Biochemist: The target is PilX5, from Enterobacterales, possibly a single domain of it: MTNIYKQGNSYISDFTSNPEGALSSQAKNLFSKYGAFDMCNTGYERNDNLCKARIVSTAASIEQGNEINKQLSSAMSQIQSLSSRIEASKDIKESQDLANALQAQSLKMQAIKMQYDVWNNKNKADHEMLVTQEQEAFIKQQKEAEPLTFD

The starting binder is a 72-residue minibinder: MSAPRRRLLPPLTPIRRIVLPMYDGVGETSDDSDDDAFDEIRRLLARFLRLIDRVEAAVDARADGDDDDDDD

The predicted pose of the binder on its target:
């Protein structure tokens, strides 16, 4: 199964290094799906690029969360199916084989937990990094901006 | 004089040990309540814990039923 969050980090680099015309199809699809380019069109290129990177990072995080949901739902269905088969079995050897299959679900759950932990921790780290970059771009924008006029 | 019935840990105990910390930790790492992805995961994990409880109860009921029907 694909780890979209890992691809989302690549998308942040794509936006900060490659303007819209060079975006990958995956980054364009995420950005179009979440529909926010108008909010990132302020005329300040660095701020606009960081705004787009924030939206793609958020979209990639949402897509990875959906993937984790799918994996959890699949594991739930497999556990329910195994439980029904244990209840229906009259053969002690079959019941032990089914219990071993339930134990194998524990290994699958460990893999899902690893993806969840990475996703959860990196969401916070990516958010803090983007906030810092936006603050630096805002400070640079203030240094380079024209003074407000009275008009 | 009966031998103790061999009782394995419920097959879902290792899975519960994985899911419960995920459910408990989801609110601590989220810094904003309008993050829909965290909310969906939290609700799914709660349903997962209830499924685990239901499956363990069904497995226990089958094991007890088999033994309890030996009415002597």
């Amino acid at each position: 199964m694909t780890n979209i969050y890992k691809q989302g980090n690549s998308y942040i680099s794509d936006f900060t290094s490659n303007p819209e015309g060079a975006l990958s199809s995956q980054a364009k699809n995420l950005f179009s799906k979440y529909g926010a380019f108008d909010m990132c069109n302020t005329g300040y290129e660095r701020n606009d690029n960081l705004c787009k990177a924030r939206i793609v990072s958020t979209a990639a995080s949402i897509e990875q969360g959906n993937e984790i949901n799918k994996q959890l739902s699949s594991a739930m269905s497999q556990i329910q199916s195994l439980s029904s088969r244990i209840e229906a079995s009259k053969d002690i050897k079959e019941s032990q084989d089914l219990a071993n299959a339930l134990q194998a679900q524990s290994l699958k759950m460990q893999a899902i937990k690893m993806q969840y932990d990475v996703w959860n921790n990196k969401n916070k780290a990516d958010h803090e990094m983007l906030v810092t970059q936006e603050q630096e771009a805002f400070i640079k924008q203030q240094k380079e901006a024209e003074p407000l006029t009275f008009d | 004089m009966s031998a103790p019935r061999r009782r394995l840990l419920p097959p879902l105990t290792p899975i519960r040990r994985i899911v419960l910390p995920m459910y408990d930790g989801v609110g601590e790492t989220s810094d904003d309540s309008d993050d829909d992805a965290f909310d969906e995961i939290r609700r799914l994990l709660a349903r997962f814990l209830r499924l685990i409880d239901r499956v363990e109860a069904a497995v226990d009921a089958r094991a007890d039923g088999d033994d309890d029907d030996d009415d002597d």

What is the site like?

Structural biologist: It is a mostly helical surface between target Gly65 and Lys124, with a short loop at Ser89 to Asp91, and it mixes nonpolar and polar side chains. The starting binder, our first incumbent, has no reliable placement on the target. All structures and effects on binding here come from computation rather than experiment.

Biochemist: What does D31Y do, in the binder's first helix?

Structural biologist: It is predicted to be neutral, so the incumbent stays. An aromatic ring offers more surface to bury than a carboxylate, but the binder's placement is uncertain with either.

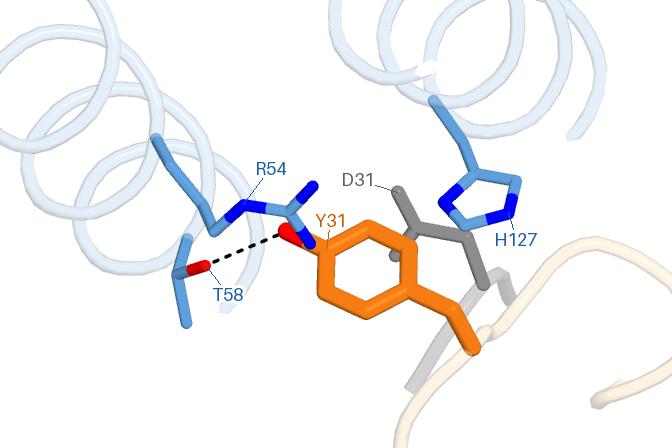
D31Y near target Arg54, Thr58 and His127, with the old binder overlaid on the new pose, the old side chain gray, the new one orange and target residues blue. These views use one predicted model apiece and draw its polar contacts as dashes; the text counts only contacts that most of the models share.

Biochemist: And R62Q, in the second helix?

Structural biologist: That candidate scores below the incumbent. Glutamine is still polar but loses arginine's charge and some reach. Neither version docks convincingly, so I cannot point to a lost contact.

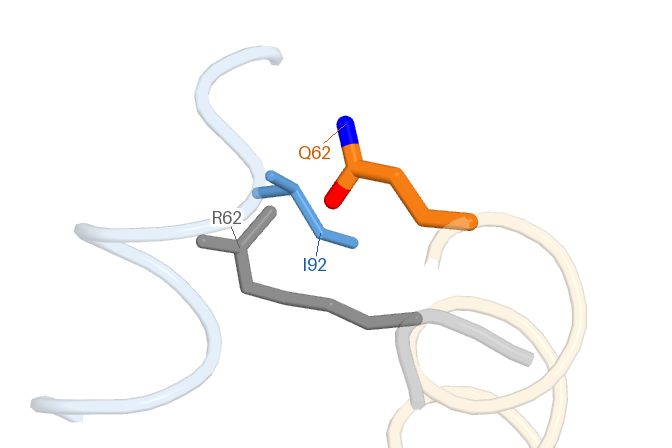
R62Q near target Ile92, with the old binder overlaid on the new pose.

Biochemist: What about I18Y/L44V, one swap in each helix?

Structural biologist: The pair is predicted to be deleterious. One aliphatic side chain becomes aromatic, and the other becomes shorter and less suited to a helix. The pose remains unresolved, and their effects cannot be separated.

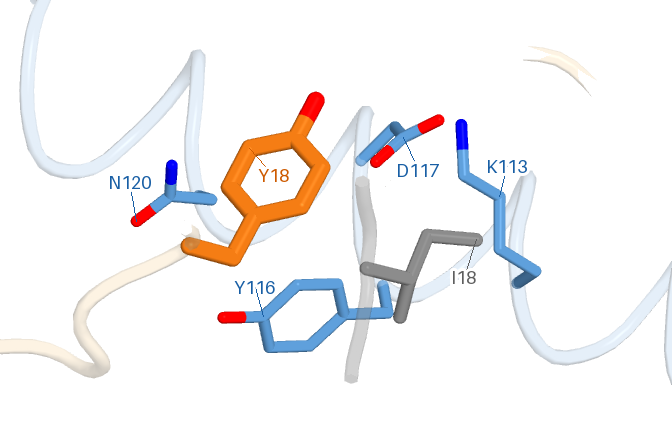
I18Y near target Lys113, Tyr116, Asp117 and Asn120, with the old binder overlaid on the new pose.

Biochemist: How does I18K fare?

Structural biologist: It scores below the incumbent. A compact hydrophobic group gives way to a flexible, charged one, with no dependable interface to show why that matters.

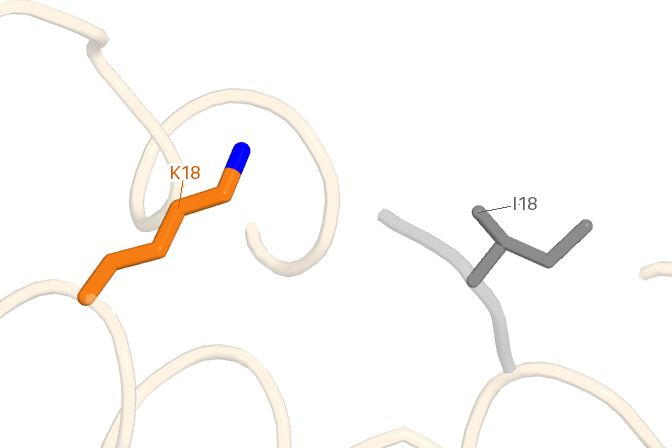
I18K, with the old binder overlaid on the new pose and no target residue close enough to draw.

Biochemist: And I18T?

Structural biologist: The prediction is deleterious here too. Threonine keeps isoleucine's branching but is smaller and more polar. The binder still has no settled position.

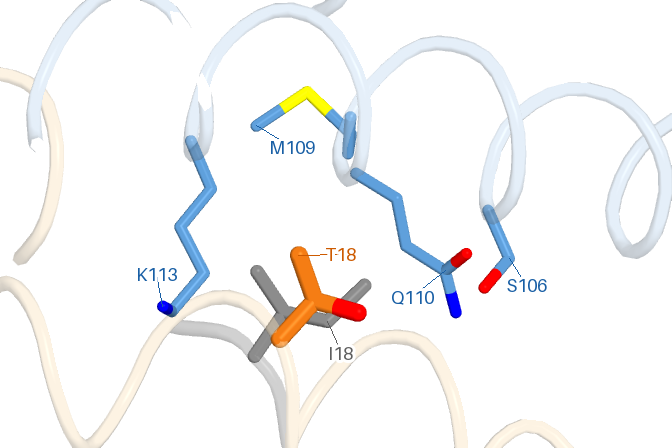
I18T with target Ser106, Met109, Gln110 and Lys113.

Biochemist: What comes of T29S/F48Y?

Structural biologist: Together they score below the incumbent. The first helix loses a methyl group and a ring in the second gains a hydroxyl. With no trustworthy pose, neither swap can be singled out.

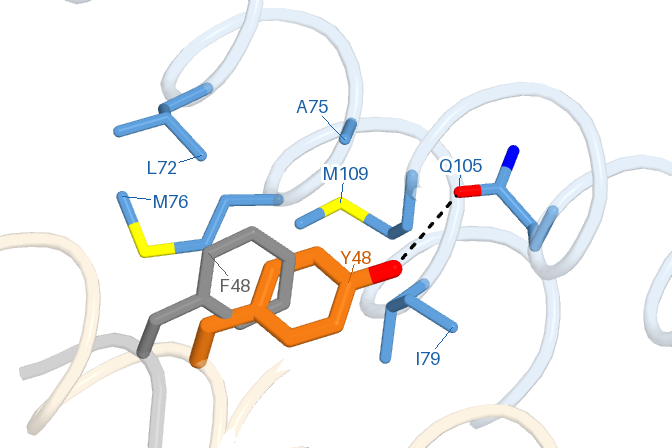
F48Y with target Leu72, Ala75, Met76, Ile79, Gln105 and Met109.

Biochemist: And L44R/L51I, both in the second helix?

Structural biologist: This candidate is predicted to be deleterious. It replaces one leucine with a charged residue and another with an isomer that branches nearer the backbone. Either could disturb a hydrophobic helix face, but the placement is too uncertain to tell.

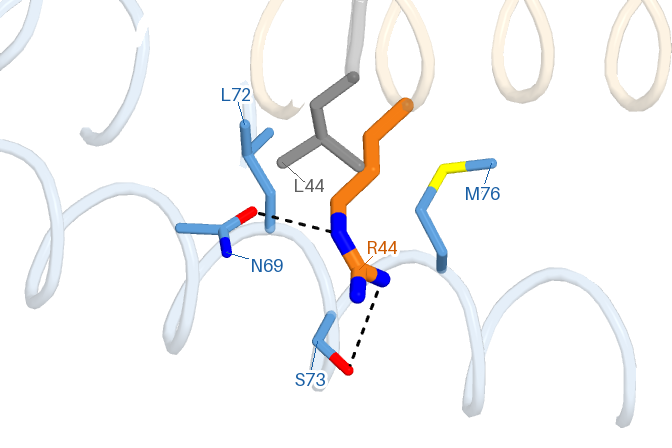
L44R with target Asn69, Leu72, Ser73 and Met76.

Biochemist: What happens with I18W?

Structural biologist: It scores below the incumbent, again without a credible pose. Aromatic, charged and small polar replacements have all done worse than binder Ile18, though tyrosine came with a second swap. I would infer a preference for a medium-sized aliphatic side chain.

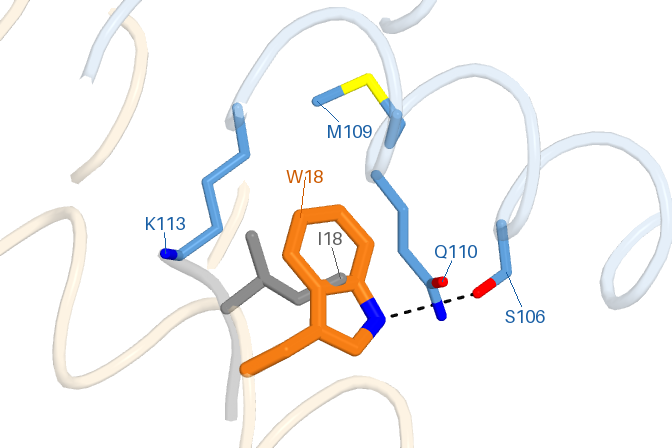
I18W with target Ser106, Met109, Gln110 and Lys113.

Biochemist: What about R42A, in the second helix?

Structural biologist: The swap is predicted to be deleterious, leaving the starting design as incumbent. Alanine suits helices, but it removes a positive charge from an acidic binder. No reliable contacts explain the result.

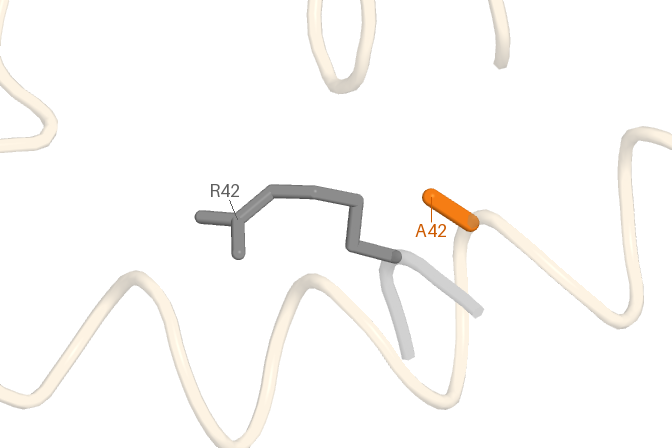
R42A, with no target residue close enough to draw.

Biochemist: And P11S, in the first helix?

Structural biologist: That is predicted to be beneficial, and the candidate becomes the incumbent. The binder now has a defined pose, in which its Ser11 just grazes target Leu102. So light a contact hardly explains the gain. Proline lacks the backbone NH that helical hydrogen bonding uses, so serine may let this stretch form a more regular helix.

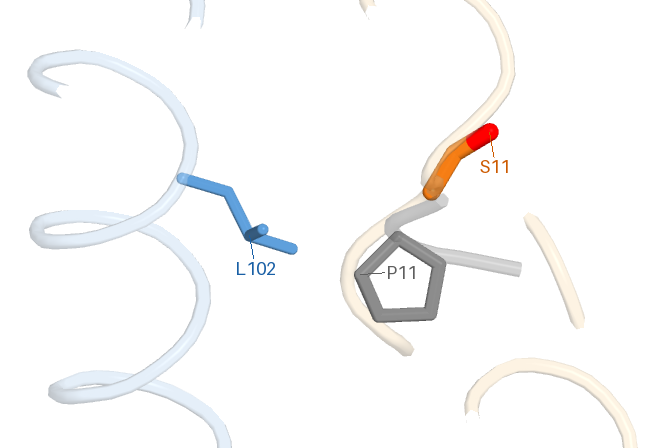
P11S with target Leu102.

Biochemist: On that background, what does F48D do?

Structural biologist: It scores far below the incumbent. Binder Phe48 lies against target Leu72, Ala75, Met76, Ile79 and Met109, and with aspartate the pose becomes unreliable. The likely reason is that a short, charged side chain cannot cover this hydrophobic patch and is costly to strip of water.

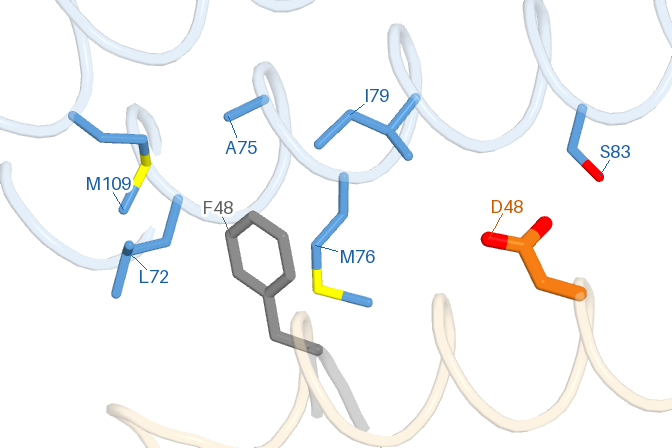
F48D overlaid on the earlier design's pose, with target Leu72, Ala75, Met76, Ile79, Ser83 and Met109.

Biochemist: And its neighbor, with R47I?

Structural biologist: The predicted effect is deleterious. Binder Arg47 only brushes target Met76, yet with isoleucine the placement is no longer secure. That contact explains little. Arginine may simply suit a partly exposed helical position better than a branched, nonpolar residue does.

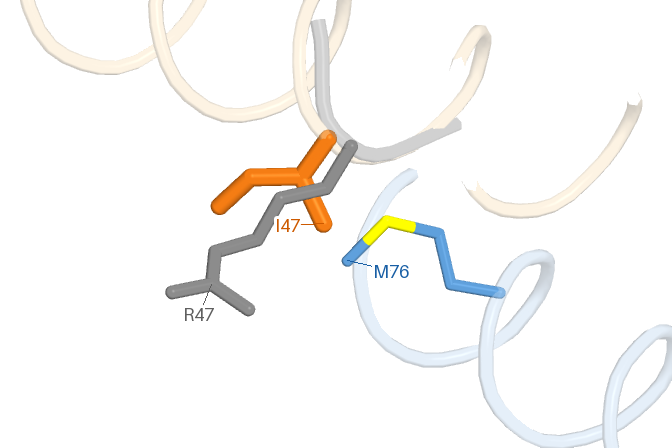
R47I with target Met76.

Biochemist: What about P10Y/R62V, one in each helix?

Structural biologist: The candidate scores below the incumbent. Binder Pro10 rests on target Ser95, Leu98 and Ala99, while binder Arg62 lies along Ile86, Glu87 and Ser89 and hydrogen-bonds to the backbone of the latter two. Neither replacement keeps a consistent contact, although binder Ala37 picks up target Trp119. Valine cannot make arginine's side-chain hydrogen bonds, and glutamine also did worse there, so reach and charge may matter. Either swap could account for the drop, however.

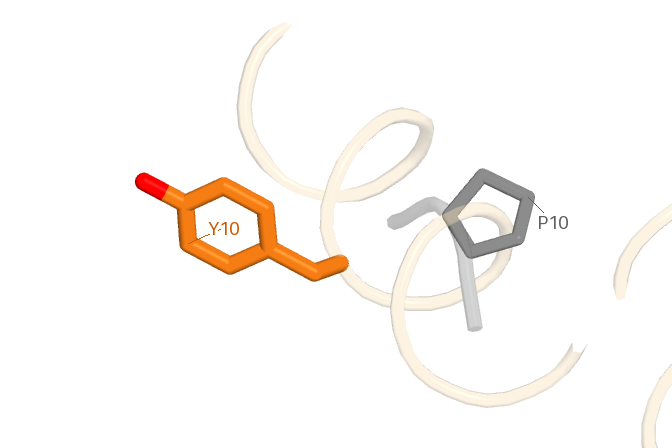
P10Y, with the old binder overlaid on the new pose and no target residue close enough to draw.

Biochemist: How does D36F/L45D do, in the second helix?

Structural biologist: It is predicted to be strongly deleterious. Binder Asp36 has no lasting contact with the target, whereas Leu45 sits against target Leu72, and after the swaps no dependable pose remains. I suspect the charge placed beside that leucine, but a possibly exposed phenylalanine could contribute too.

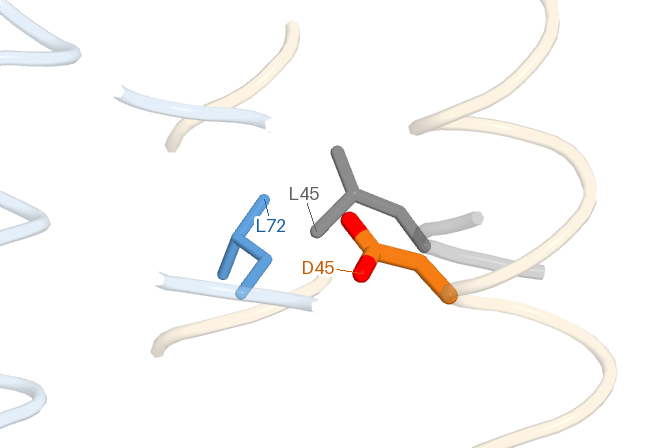
L45D overlaid on the earlier design's pose, with target Leu72.

Biochemist: And F38Y/F48Y, in the same helix?

Structural biologist: This candidate scores far above the incumbent and replaces it. Binder Phe38 lies on target Trp119 and Asn123. As tyrosine, it packs against Tyr116, Trp119 and Asn120 and hydrogen-bonds to both asparagines. Binder Tyr48 gives up target Leu72, keeps Ala75, Met76, Ile79 and Met109, and adds a hydrogen bond to Gln105. Tyrosine plausibly suits both places because the ring covers nonpolar surface while the hydroxyl reaches an amide at its edge.

Elsewhere, binder Ile18, Val19 and Ala37 gain contacts with target Ser106, Met109 and Trp119, respectively. Binder Met22 and Val26 lose backbone hydrogen bonds to target Tyr116, and binder Ile41 leaves target Gly65. Neither swap earns the credit alone. F48Y also appears in the lower-scoring T29S/F48Y, so its value may depend on its partner swap or on having Ser11.

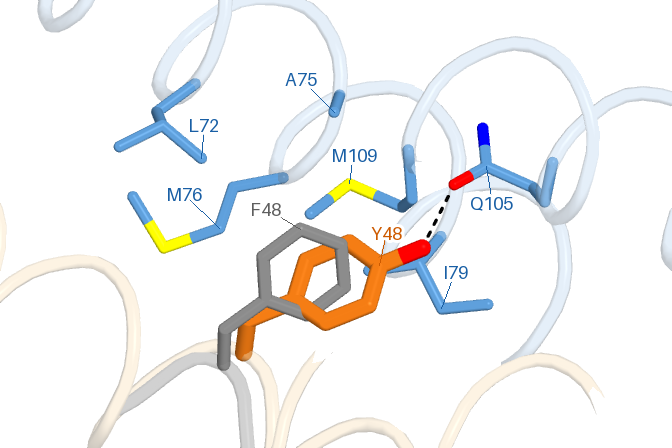
F48Y with target Leu72, Ala75, Met76, Ile79, Gln105 and Met109.

Biochemist: What does P4L/G25S do to the first helix?

Structural biologist: The pair is predicted to be beneficial and is carried forward. Binder Pro4 has no persistent contact, but Leu4 reaches target Ser95. Binder Gly25 only skims target Tyr116, whereas Ser25 packs against it and hydrogen-bonds to both Tyr116 and Asn120. The contacts nearby shift too: binder Arg7 gains target Gln96, and binder Leu8 gains Leu98 and Ala99, while binder Pro10 loses Leu98, Ala99 and Leu102. Replacing proline and glycine may steady the helix as well as add contacts, but the two contributions cannot be told apart.

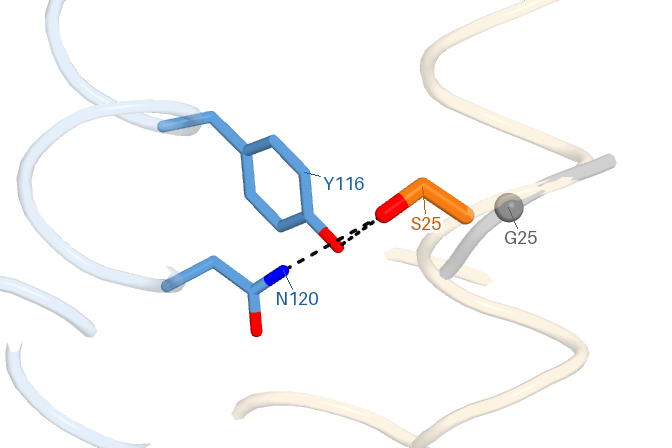
G25S with target Tyr116 and Asn120.

Biochemist: And S33T, in the loop between the binder's helices?

Structural biologist: It is predicted to be neutral, and the incumbent stands. Neither residue holds a regular contact, so the extra methyl seems to have little to do. Binder Leu51 loses its contact with target Met76, without evident cost.

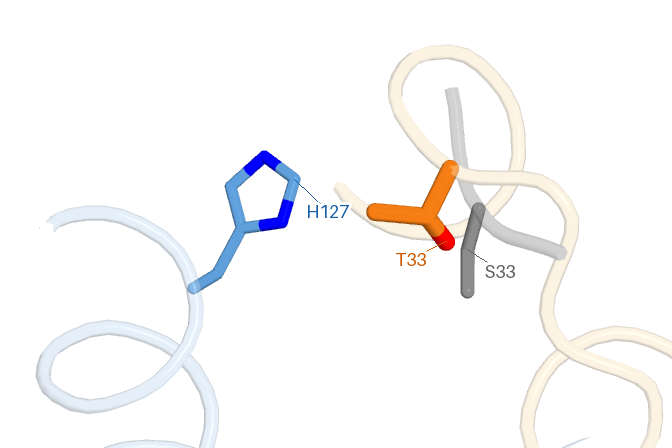
S33T with target His127.

Biochemist: Which design is best overall?

Structural biologist: The one carrying P4L/P11S/G25S/F38Y/F48Y, which scores far above the start and has a confidently predicted interface. Its sequence is: MSALRRRLLPSLTPIRRIVLPMYDSVGETSDDSDDDAYDEIRRLLARYLRLIDRVEAAVDARADGDDDDDDD

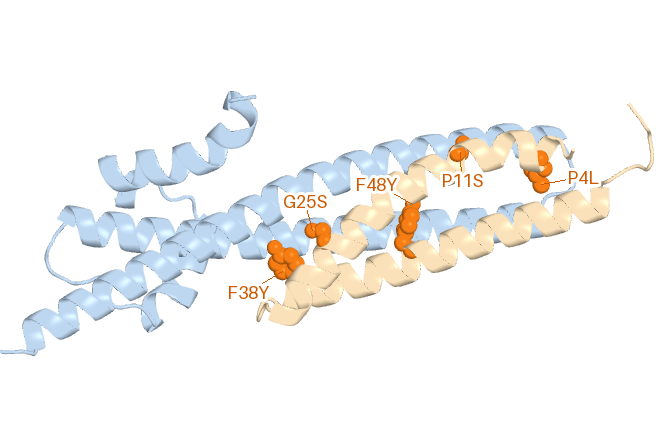
The whole final complex, with the target pale blue, the binder pale orange and side chains that differ from the start as orange spheres.

Biochemist: So what does this target want from a binder?

Structural biologist: The predictions favor two helices with largely nonpolar contact faces. On the binder's second helix, Ile41, Leu44, Leu45, Tyr48, Leu51, Ile52, Val55 and Val59 cover the target strip formed by Ile68, Leu72, Met76, Ile79 and Ile86. On the first, Leu8, Leu12 and Ile15 meet target Leu102, and Ile18 and Val19 meet target Met109. Many of these are never varied, so their importance is inferred from the model.

Polar groups are favored where they find partners: binder Tyr48 with target Gln105, Tyr38 with Asn120 and Asn123, Ser25 with Tyr116 and Asn120, and Arg62 with the loop backbone at Ser89. The evidence for those tyrosines and Ser25 comes from paired swaps. At binder position 11, serine is preferred to proline.

The predictions argue against charge on the hydrophobic face, most clearly at binder position 48 and possibly at 44 and 45. They also discourage replacing binder Ile18, or trading away the arginines at 42, 47 and 62.